Engineer: A glutamate on a strand of our target, an asparaginase from Desulfofundulus, faces both an arginine and an aspartate of the starting three-helix minibinder.
The target sequence is MTGEELVNRVVEEVLRRLNRGQVPVSPLPGHRRILVVVTGGTIGARAALEELARLKRERGVGLEYFILFSRSAAAIHDPEKWRQELQAVDVLVEGESSRGRHTELLELCDLVVVPVLTRTTAARLASMLLDSAAAEVLVDALMRGLPVIAASDAADPTSEGFARLGMNRGRPALVQTMKDNLEKIAGYGVTLVSARELGSVVAEMIGRRADSGIAPQPLLRSKNVPESPYQLPAVLSSVPAVEQRSGQRMVITRTELGALVNNNGVVRIPRGALVTPLAWDTIRDAGWRVEEV
The starting binder is MDLREFLKKDFQKVYEKFKKFLKKDPDDPDYPEKLYKLFDEMAESMLYNFKKFLKKNGDHDSSDNLFKYYYIVRDMIPFMFNFL

Here is the predicted structure of the unmutated complex.
């Protein structure tokens, strides 16, 4: 394939994706993108984070994390700490970003991991109560056939964590309902593990997909896409207008940081802004401090 | 410049940078890190260029299209490398 042919095929695929929402699986062998959905529990959270951070260190640049925090999770956990430890490409907190962004993140990813599955989230999934971004994203992932792996320490009433908190004296009907919810979501396709097992199960899943010969989505498929002249209005008309009503989220690149840093070495970043990995690296290397606006 | 011409110009730059990268020593122990850093640099540059393109064409910095484009090019840059 000539360089000109390759460039033209990539351009046609970009144009196709800008008009349609479908995004293929990662194009490189062994490269994986994981959507990390954090819900608002504490049991097993540290162990799960350590497991995912260890997996990132082992896989290096071939593994990328994208993180979605539920509102309750953001109140309990430090999203910036999770971003740093996982070296996440993007972090979203429910209610601090434009609507529809959760779906766009999901479309980039090969797997979904729930490091802290709460009993509330398990009940929502089991009952199809989609009143949270986390529940919506998880059901969307299951409907798309994506693997969903969840650490159930904060949702399993028989777990060591509930026993340590003295929460092991519930009546049988309550305990059974909680276990029934877990059985239901396992039946939906959620792989339930302990937080300690999370890294090894995810690693095995990533290796299995690589061994299955996950092919890049070749540009040859785009041969059937009609050639069309694009103008900006035509391309942008595919974006739902309703999803653009919420507060505007800024995109901050490395190039723009010089205009955002003050004389005291403080960078003022709007709440919910996308800050690129290279921009974060620049802030860290410069020793600058970040203030949320 | 229309969107197709913009994209051809920007992805041609990506192609030329990959050709230069492929001339480097593949036995360099830092090769994987350098490659992925190059991916990040290109994606960031392409995002910035697209932002300018949208502004110049009166699209008023639609944030949803910027995020969508960024995610698309983060896929397409490694995909393009895989066919080299």
């Amino acid at each position: 394939m000539t360089g000109e042919e390759l460039v033209n095929r990539v351009v046609e695929e970009v144009l196709r994706r800008l008009n349609r929402g479908q995004v293929p699986v990662s194009p490189l062998p062994g490269h994986r993108r994981i959507l990390v959905v954090v819900t608002g529990g504490t049991i097993g959270a540290r162990a799960a984070l350590e497991e995912l951070a260890r997996l990132k260190r082992e896989r290096g640049v071939g593994l990328e994390y994208f993180i979605l925090f539920s509102r309750s999770a953001a109140a309990i956990h430090d999203p910036e700490k999770w971003r740093q430890e996982l070296q996440a490409v993007d972090v979203l907190v429910e209610g601090e970003s434009s609507r529809g962004r959760h779906t766009e993140l999901l479309e980039l990813c090969d797997l979904v991991v729930v490091p802290v599955l709460t009993r509330t989230t398990a009940a929502r999934l089991a009952s199809m109560l989609l009143d949270s971004a986390a529940a919506e994203v998880l059901v969307d992932a299951l409907m798309r056939g994506l693997p969903v792996i969840a650490a159930s320490d904060a949702a399993d009433p028989t777990s060591e964590g509930f026993a340590r908190l003295g929460m092991n004296r519930g009546r049988p009907a309550l305990v059974q309902t909680m276990k029934d919810n877990l059985e239901k979501i396992a039946g939906y396709g959620v792989t339930l593990v302990s937080a300690r097992e999370l890294g090894s199960v995810v690693a095995e899943m990533i290796g299995r997909r690589a061994d299955s010969g996950i092919a890049p989505q070749p540009l040859l498929r785009s041969k059937n896409v009609p050639e069309s002249p694009y103008q900006l209005p035509a391309v942008l008309s595919s974006v739902p207008a309703v999803e653009q009503r919420s507060g505007q989220r800024m995109v901050i690149t490395r190039t723009e940081l010089g205009a955002l840093v003050n004389n005291n070495g403080v960078v003022r970043i709007p709440r919910g802004a996308l800050v690129t990995p290279l921009a974060w690296d620049t802030i860290r290397d410069a020793g600058w401090r970040v203030e949320e606006v | 410049m229309d969107l197709r011409e913009f994209l051809k110009k920007d992805f041609q730059k990506v192609y030329e940078k990959f050709k230069k990268f492929l001339k480097k020593d593949p036995d360099d122990p830092d090769y994987p890190e350098k490659l992925y850093k190059l991916f990040d640099e290109m994606a960031e540059s392409m995002l910035y260029n697209f932002k300018k393109f949208l502004k110049k064409n009166g699209d008023h910095d639609s944030s949803d299209n910027l995020f969508k484009y960024y995610y698309i090019v983060r896929d397409m840059i490694p995909f393009m490398f895989n066919f080299l």

Analyst: That is target E64. Every structure here is computed, and each effect reflects a model's assessment of the predicted interface rather than a measurement.

Engineer: What do the binder edits D2S, L54S and P78A do?

Analyst: Predicted affinity is higher, so this variant becomes the current lead. In helix 3, binder P78 rests against target L28, whereas alanine meets H31. Neither new serine makes a steady contact. The pose shifts, bringing binder L35 to target V61 and binder Y36 to target K56 and G60. Removing a proline may ease the helix, but no edit is isolated.

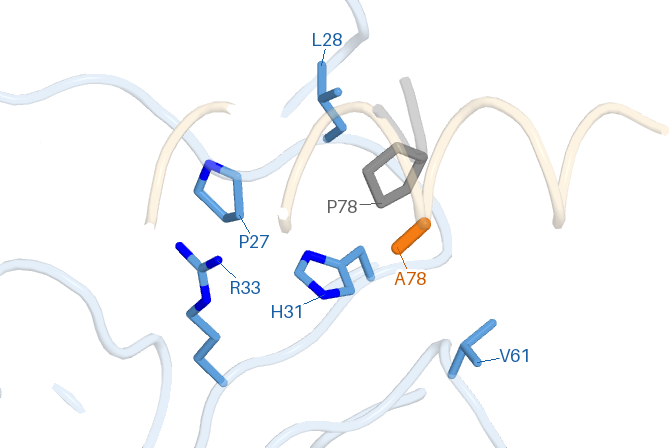
P78A is shown with the old side chain gray, the new one orange, and target L28, H31 and V61 blue. Each close-up shows one of several predicted models, with close polar atoms joined by dashes; the discussion ignores those that don't recur across predictions.

Engineer: How about D40Q, S63G and Y71E?

Analyst: Computed binding goes down sharply. Binder Y71 lies against target F66, V89 and L108, and glutamate finds no lasting partner. Binder Q40 only grazes target L278, G63 loses the serine's hydrogen bond to target G247, and the pose shifts. A charge facing that hydrophobic patch is a plausible cause, though the other edits may contribute.

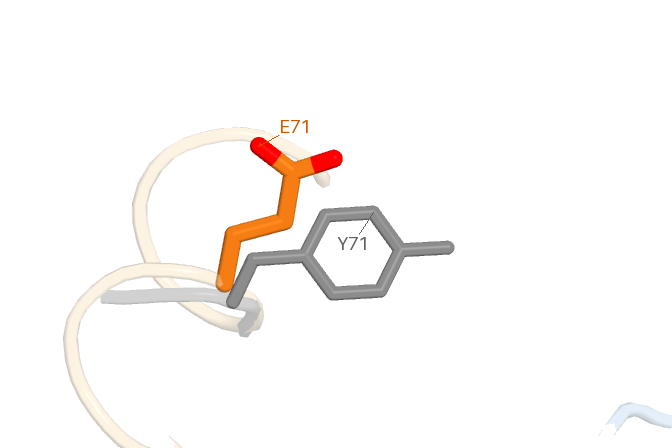
Y71E is shown with the old binder laid onto the new pose and no target residue near enough to draw.

Engineer: And R4L, Y15F and D75F?

Analyst: Predicted affinity is far lower. In the current lead, R4 forms a salt bridge with target E12, Y15 covers target G3, L6 and V7, and D75 pairs with target R17 and R33. The variant cannot be placed reliably, so its contacts cannot tell us which edit matters.

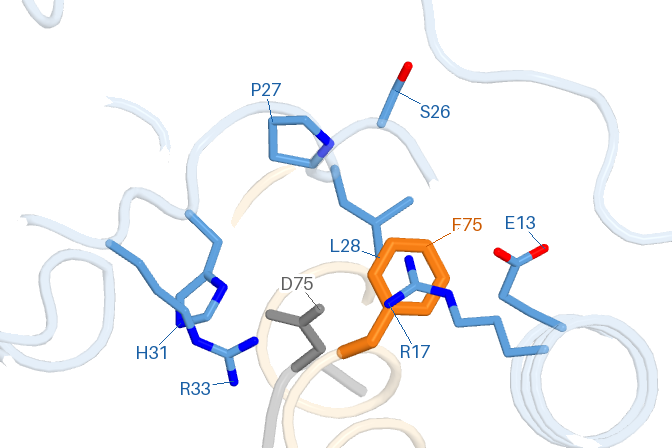
D75F is laid onto the earlier design's pose, near target R17, H31 and R33.

Engineer: What happens with K68L and M80I?

Analyst: Computed binding goes up, and both edits join the current lead. Binder K68 hydrogen-bonds to the backbone of target R17. Leucine gives that up, keeps target L18 and G21, and adds Q22 and V23. Binder I80 touches target L6 and V10 just as methionine does. Broader nonpolar contact at 68 may explain the gain, but the edits are not separated.

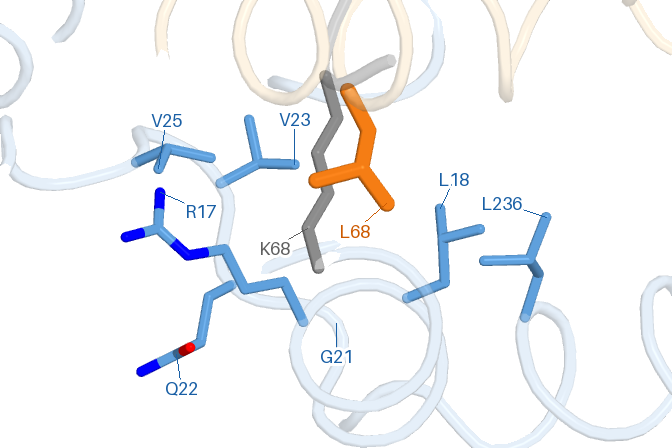
K68L is shown beside target R17, L18, G21, Q22 and V23.

Engineer: What about K51H with R74K?

Analyst: The pair gives much lower predicted affinity. Binder K51 has a salt bridge to target E256, which the shorter, mostly neutral histidine hardly reaches. Binder K74 still pairs with target E64 but loses arginine's contact with V89, and the pose shifts. Either loss could be responsible.

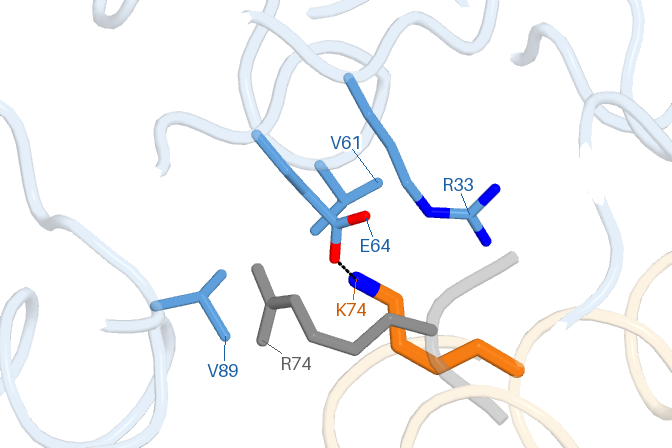
R74K is shown with target R33, V61, E64 and V89.

Engineer: How do L7F, L47V and R74P fare?

Analyst: Computed binding goes down a long way. In a different pose, binder F7 adds target L18 to its contacts, but V47 loses target V251 and P74 loses target E64 and V89. Proline cannot form a salt bridge and may also distort helix 3, though its share of the loss is unknown.

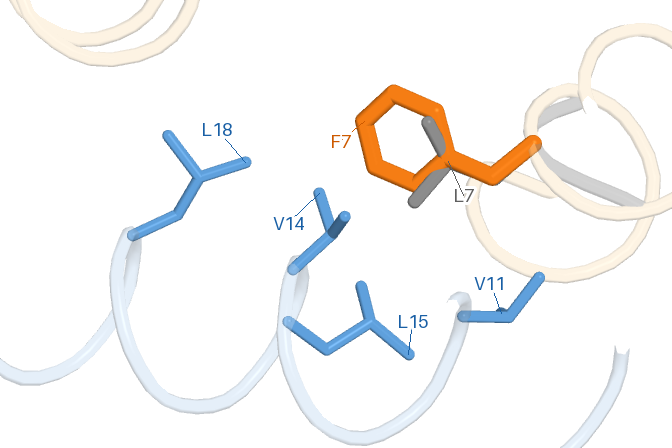
L7F is shown near target V11, V14, L15 and L18, with the old binder laid onto the new pose.

Engineer: And E44K alone?

Analyst: It leaves predicted affinity far lower. Binder E44, in helix 2, nestles among target T253, T276 and L278, hydrogen-bonding to T276 and the backbone of R254. Lysine holds none of these contacts, and the pose shifts. This spot probably needs a hydrogen-bond acceptor, which lysine's side chain lacks.

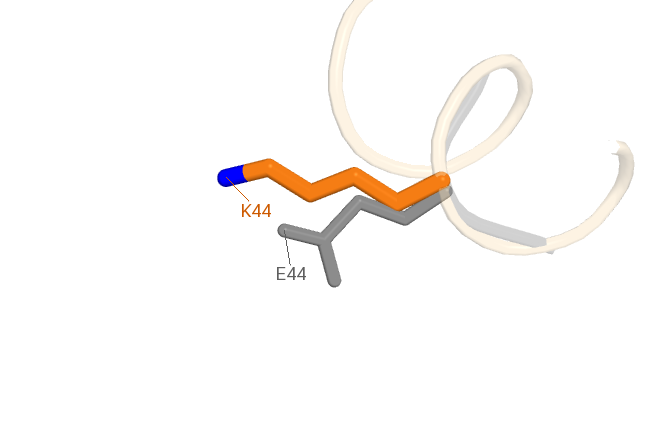
E44K is shown with the old binder laid onto the new pose and no target residue within drawing range.

Engineer: What does N65F do?

Analyst: Computed binding goes down steeply. Binder N65 has no steady partner, while phenylalanine reaches target L18, L232 and L236. Binder E44 loses its packing against target T276, but the contacts do not really explain so large a drop.

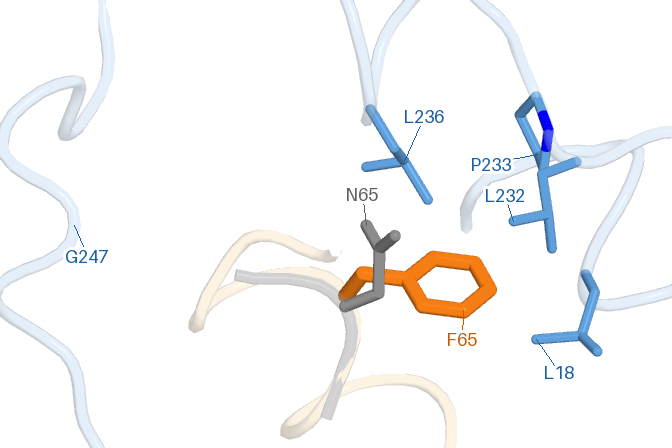
N65F is shown among target L18, L232 and L236.

Engineer: How does D75Y compare?

Analyst: Predicted affinity is about the same, so the current lead keeps aspartate. Binder D75 forms salt bridges with target R17 and R33 and a hydrogen bond with H31. Tyrosine instead lies against target V25, L28, H31 and R33, so its packing may offset the lost polar bonds.

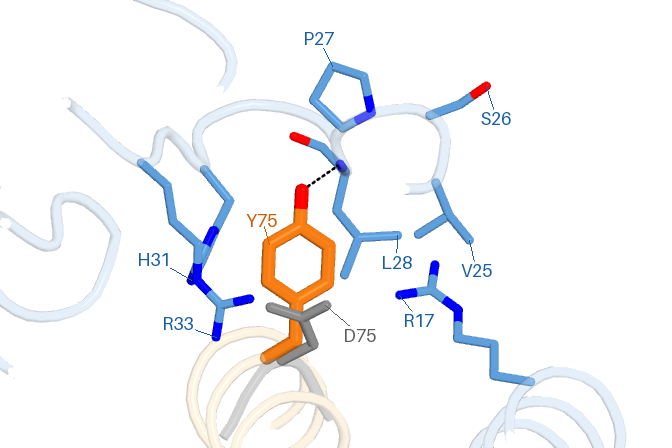
D75Y is shown with target R17, V25, L28, H31 and R33.

Engineer: And D40N?

Analyst: With this edit predicted affinity is higher, and it enters the current lead. Both side chains touch target P277 and L278. The difference appears at binder Y36, which leaves target K56 and G60 for P277 and a hydrogen bond with D281. Removing a negative charge may let helix 2 settle nearer that acidic target residue.

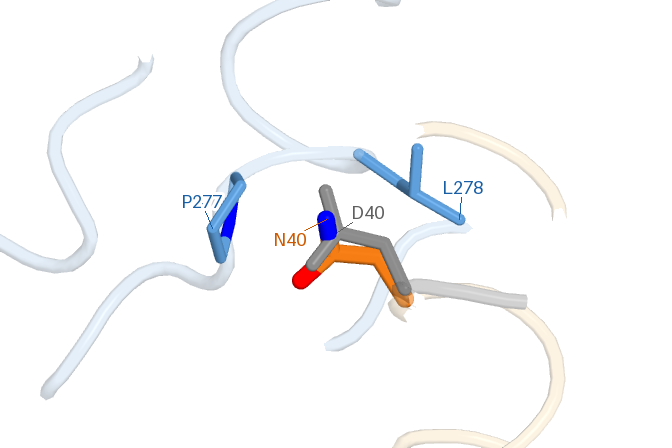
D40N is shown against target P277 and L278.

Engineer: What comes of D64S and F79Y?

Analyst: Computed binding holds about level, and neither edit is kept. Binder position 64 has no stable contact either way. Binder Y79 retains target L6, V10 and L28 but loses I214, while binder K8 gains a hydrogen bond to target N8.

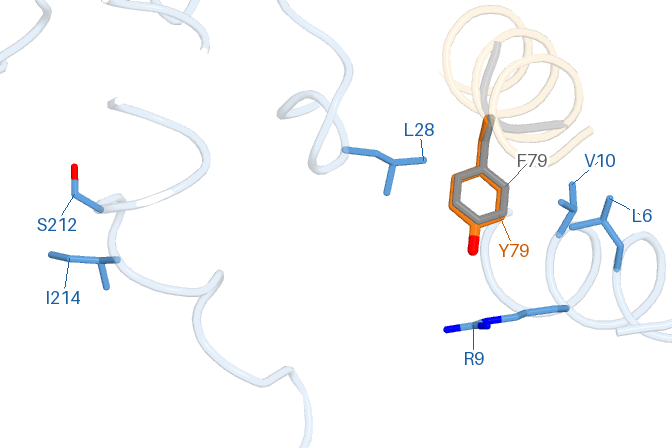
F79Y is shown near target L6, V10, L28 and I214.

Engineer: What if F79Y comes with Y15H?

Analyst: Predicted affinity is essentially unchanged, and the current lead stands. Binder H15 keeps target G3 and V7 but loses L6, while Y79 keeps all of phenylalanine's partners. Together, these variants suggest that position 79 tolerates a hydroxyl on its ring.

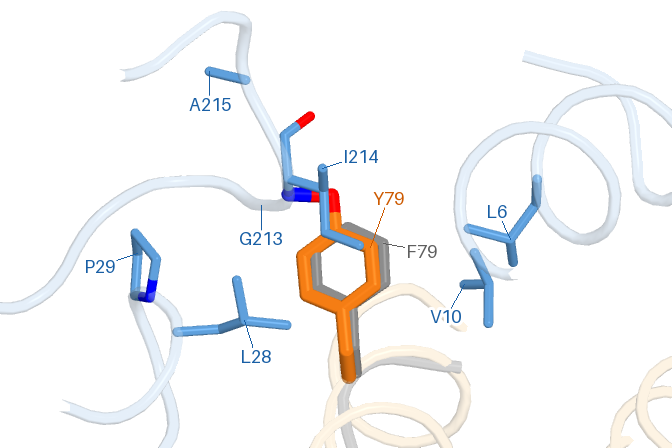
F79Y is shown with target L6, V10, L28, P29 and I214.

Engineer: How about E41I, N65Q and I72V?

Analyst: There is little change in computed binding, so none carries forward. Binder I41 stays against target L278 without glutamate's salt bridge to R254. Binder Q65 brushes target L236 and S237, and V72 keeps target V14 and R17 but loses L18. Those lost contacts seem dispensable, unless the edits offset each other.

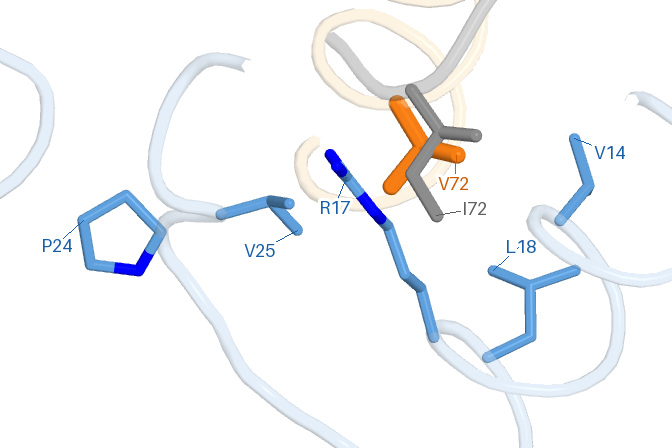
I72V is shown beside target V14, R17 and L18.

Engineer: What does P32A do?

Analyst: Predicted affinity is lower. Binder P32, in helix 2, only skims target Q87, and alanine only skims R57. However, binder Y36 returns to target K56, giving up P277 and D281. This proline may therefore help indirectly, by positioning the helix.

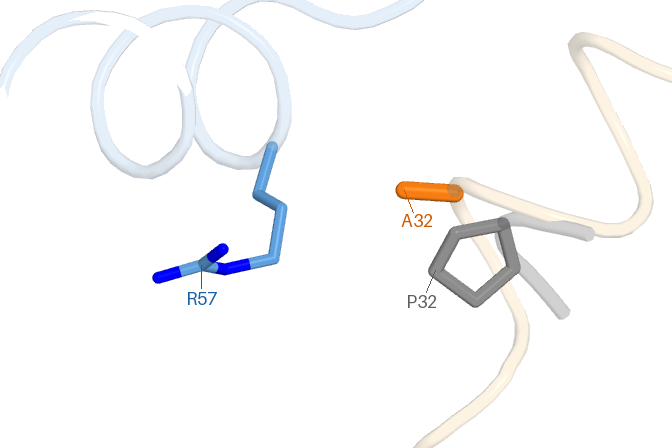
P32A is shown near target R57.

Engineer: And S63D with R74H?

Analyst: Computed binding goes down greatly. Binder position 63 has no steady contact before or after. Binder H74 still touches target V89, but offers E64 a hydrogen bond in place of a salt bridge. Losing that charge pair is a plausible cause, although S63D cannot be excluded.

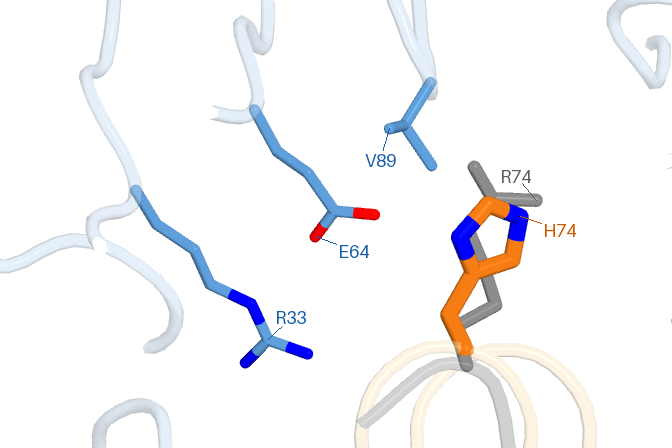
R74H is shown with target R33, E64 and V89.

Engineer: Which design is best overall?

Analyst: The one carrying D2S, D40N, L54S, K68L, P78A and M80I. Its predicted affinity is far higher than the starting binder's, and its interface is modelled with confidence.
Its sequence is MSLREFLKKDFQKVYEKFKKFLKKDPDDPDYPEKLYKLFNEMAESMLYNFKKFSKKNGDHDSSDNLFLYYYIVRDMIAFIFNFL

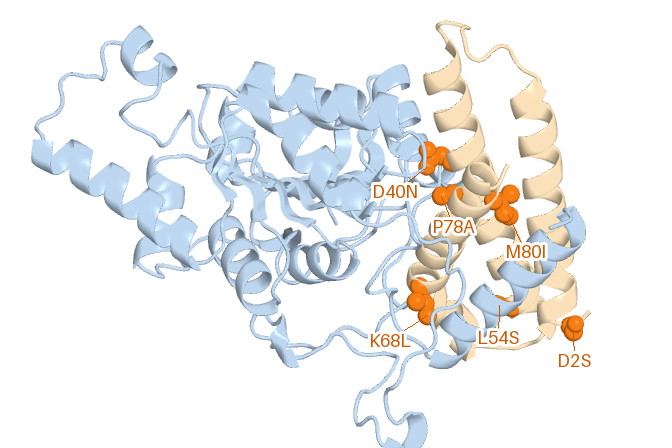
The final complex is shown with the target pale blue, the binder pale orange, and side chains that differ from the start as orange spheres.

Engineer: So what does this target want from a binder?

Analyst: The predictions favor nonpolar cover along the target's first helix, supplied by binder L7, F11, L68, M76, F79 and I80, and an aromatic ring at binder 71 against target F66, V89 and L108. Among polar contacts, the clearest case is binder E44, hydrogen-bonding to target T276 and the backbone of R254. Binder R74 facing target E64 and binder K51 facing target E256 also look worth keeping, though their evidence, like that for Y71, comes from combined edits. In helix 2, neutral N40 and P32 are favored, apparently for placing Y36 by target D281.

Binder positions 75 and 79 accept tyrosine with little change in predicted affinity. The predictions argue against lysine at 44, phenylalanine at 65 and alanine at 32, and less directly against an acid at 71 or replacing arginine at 74.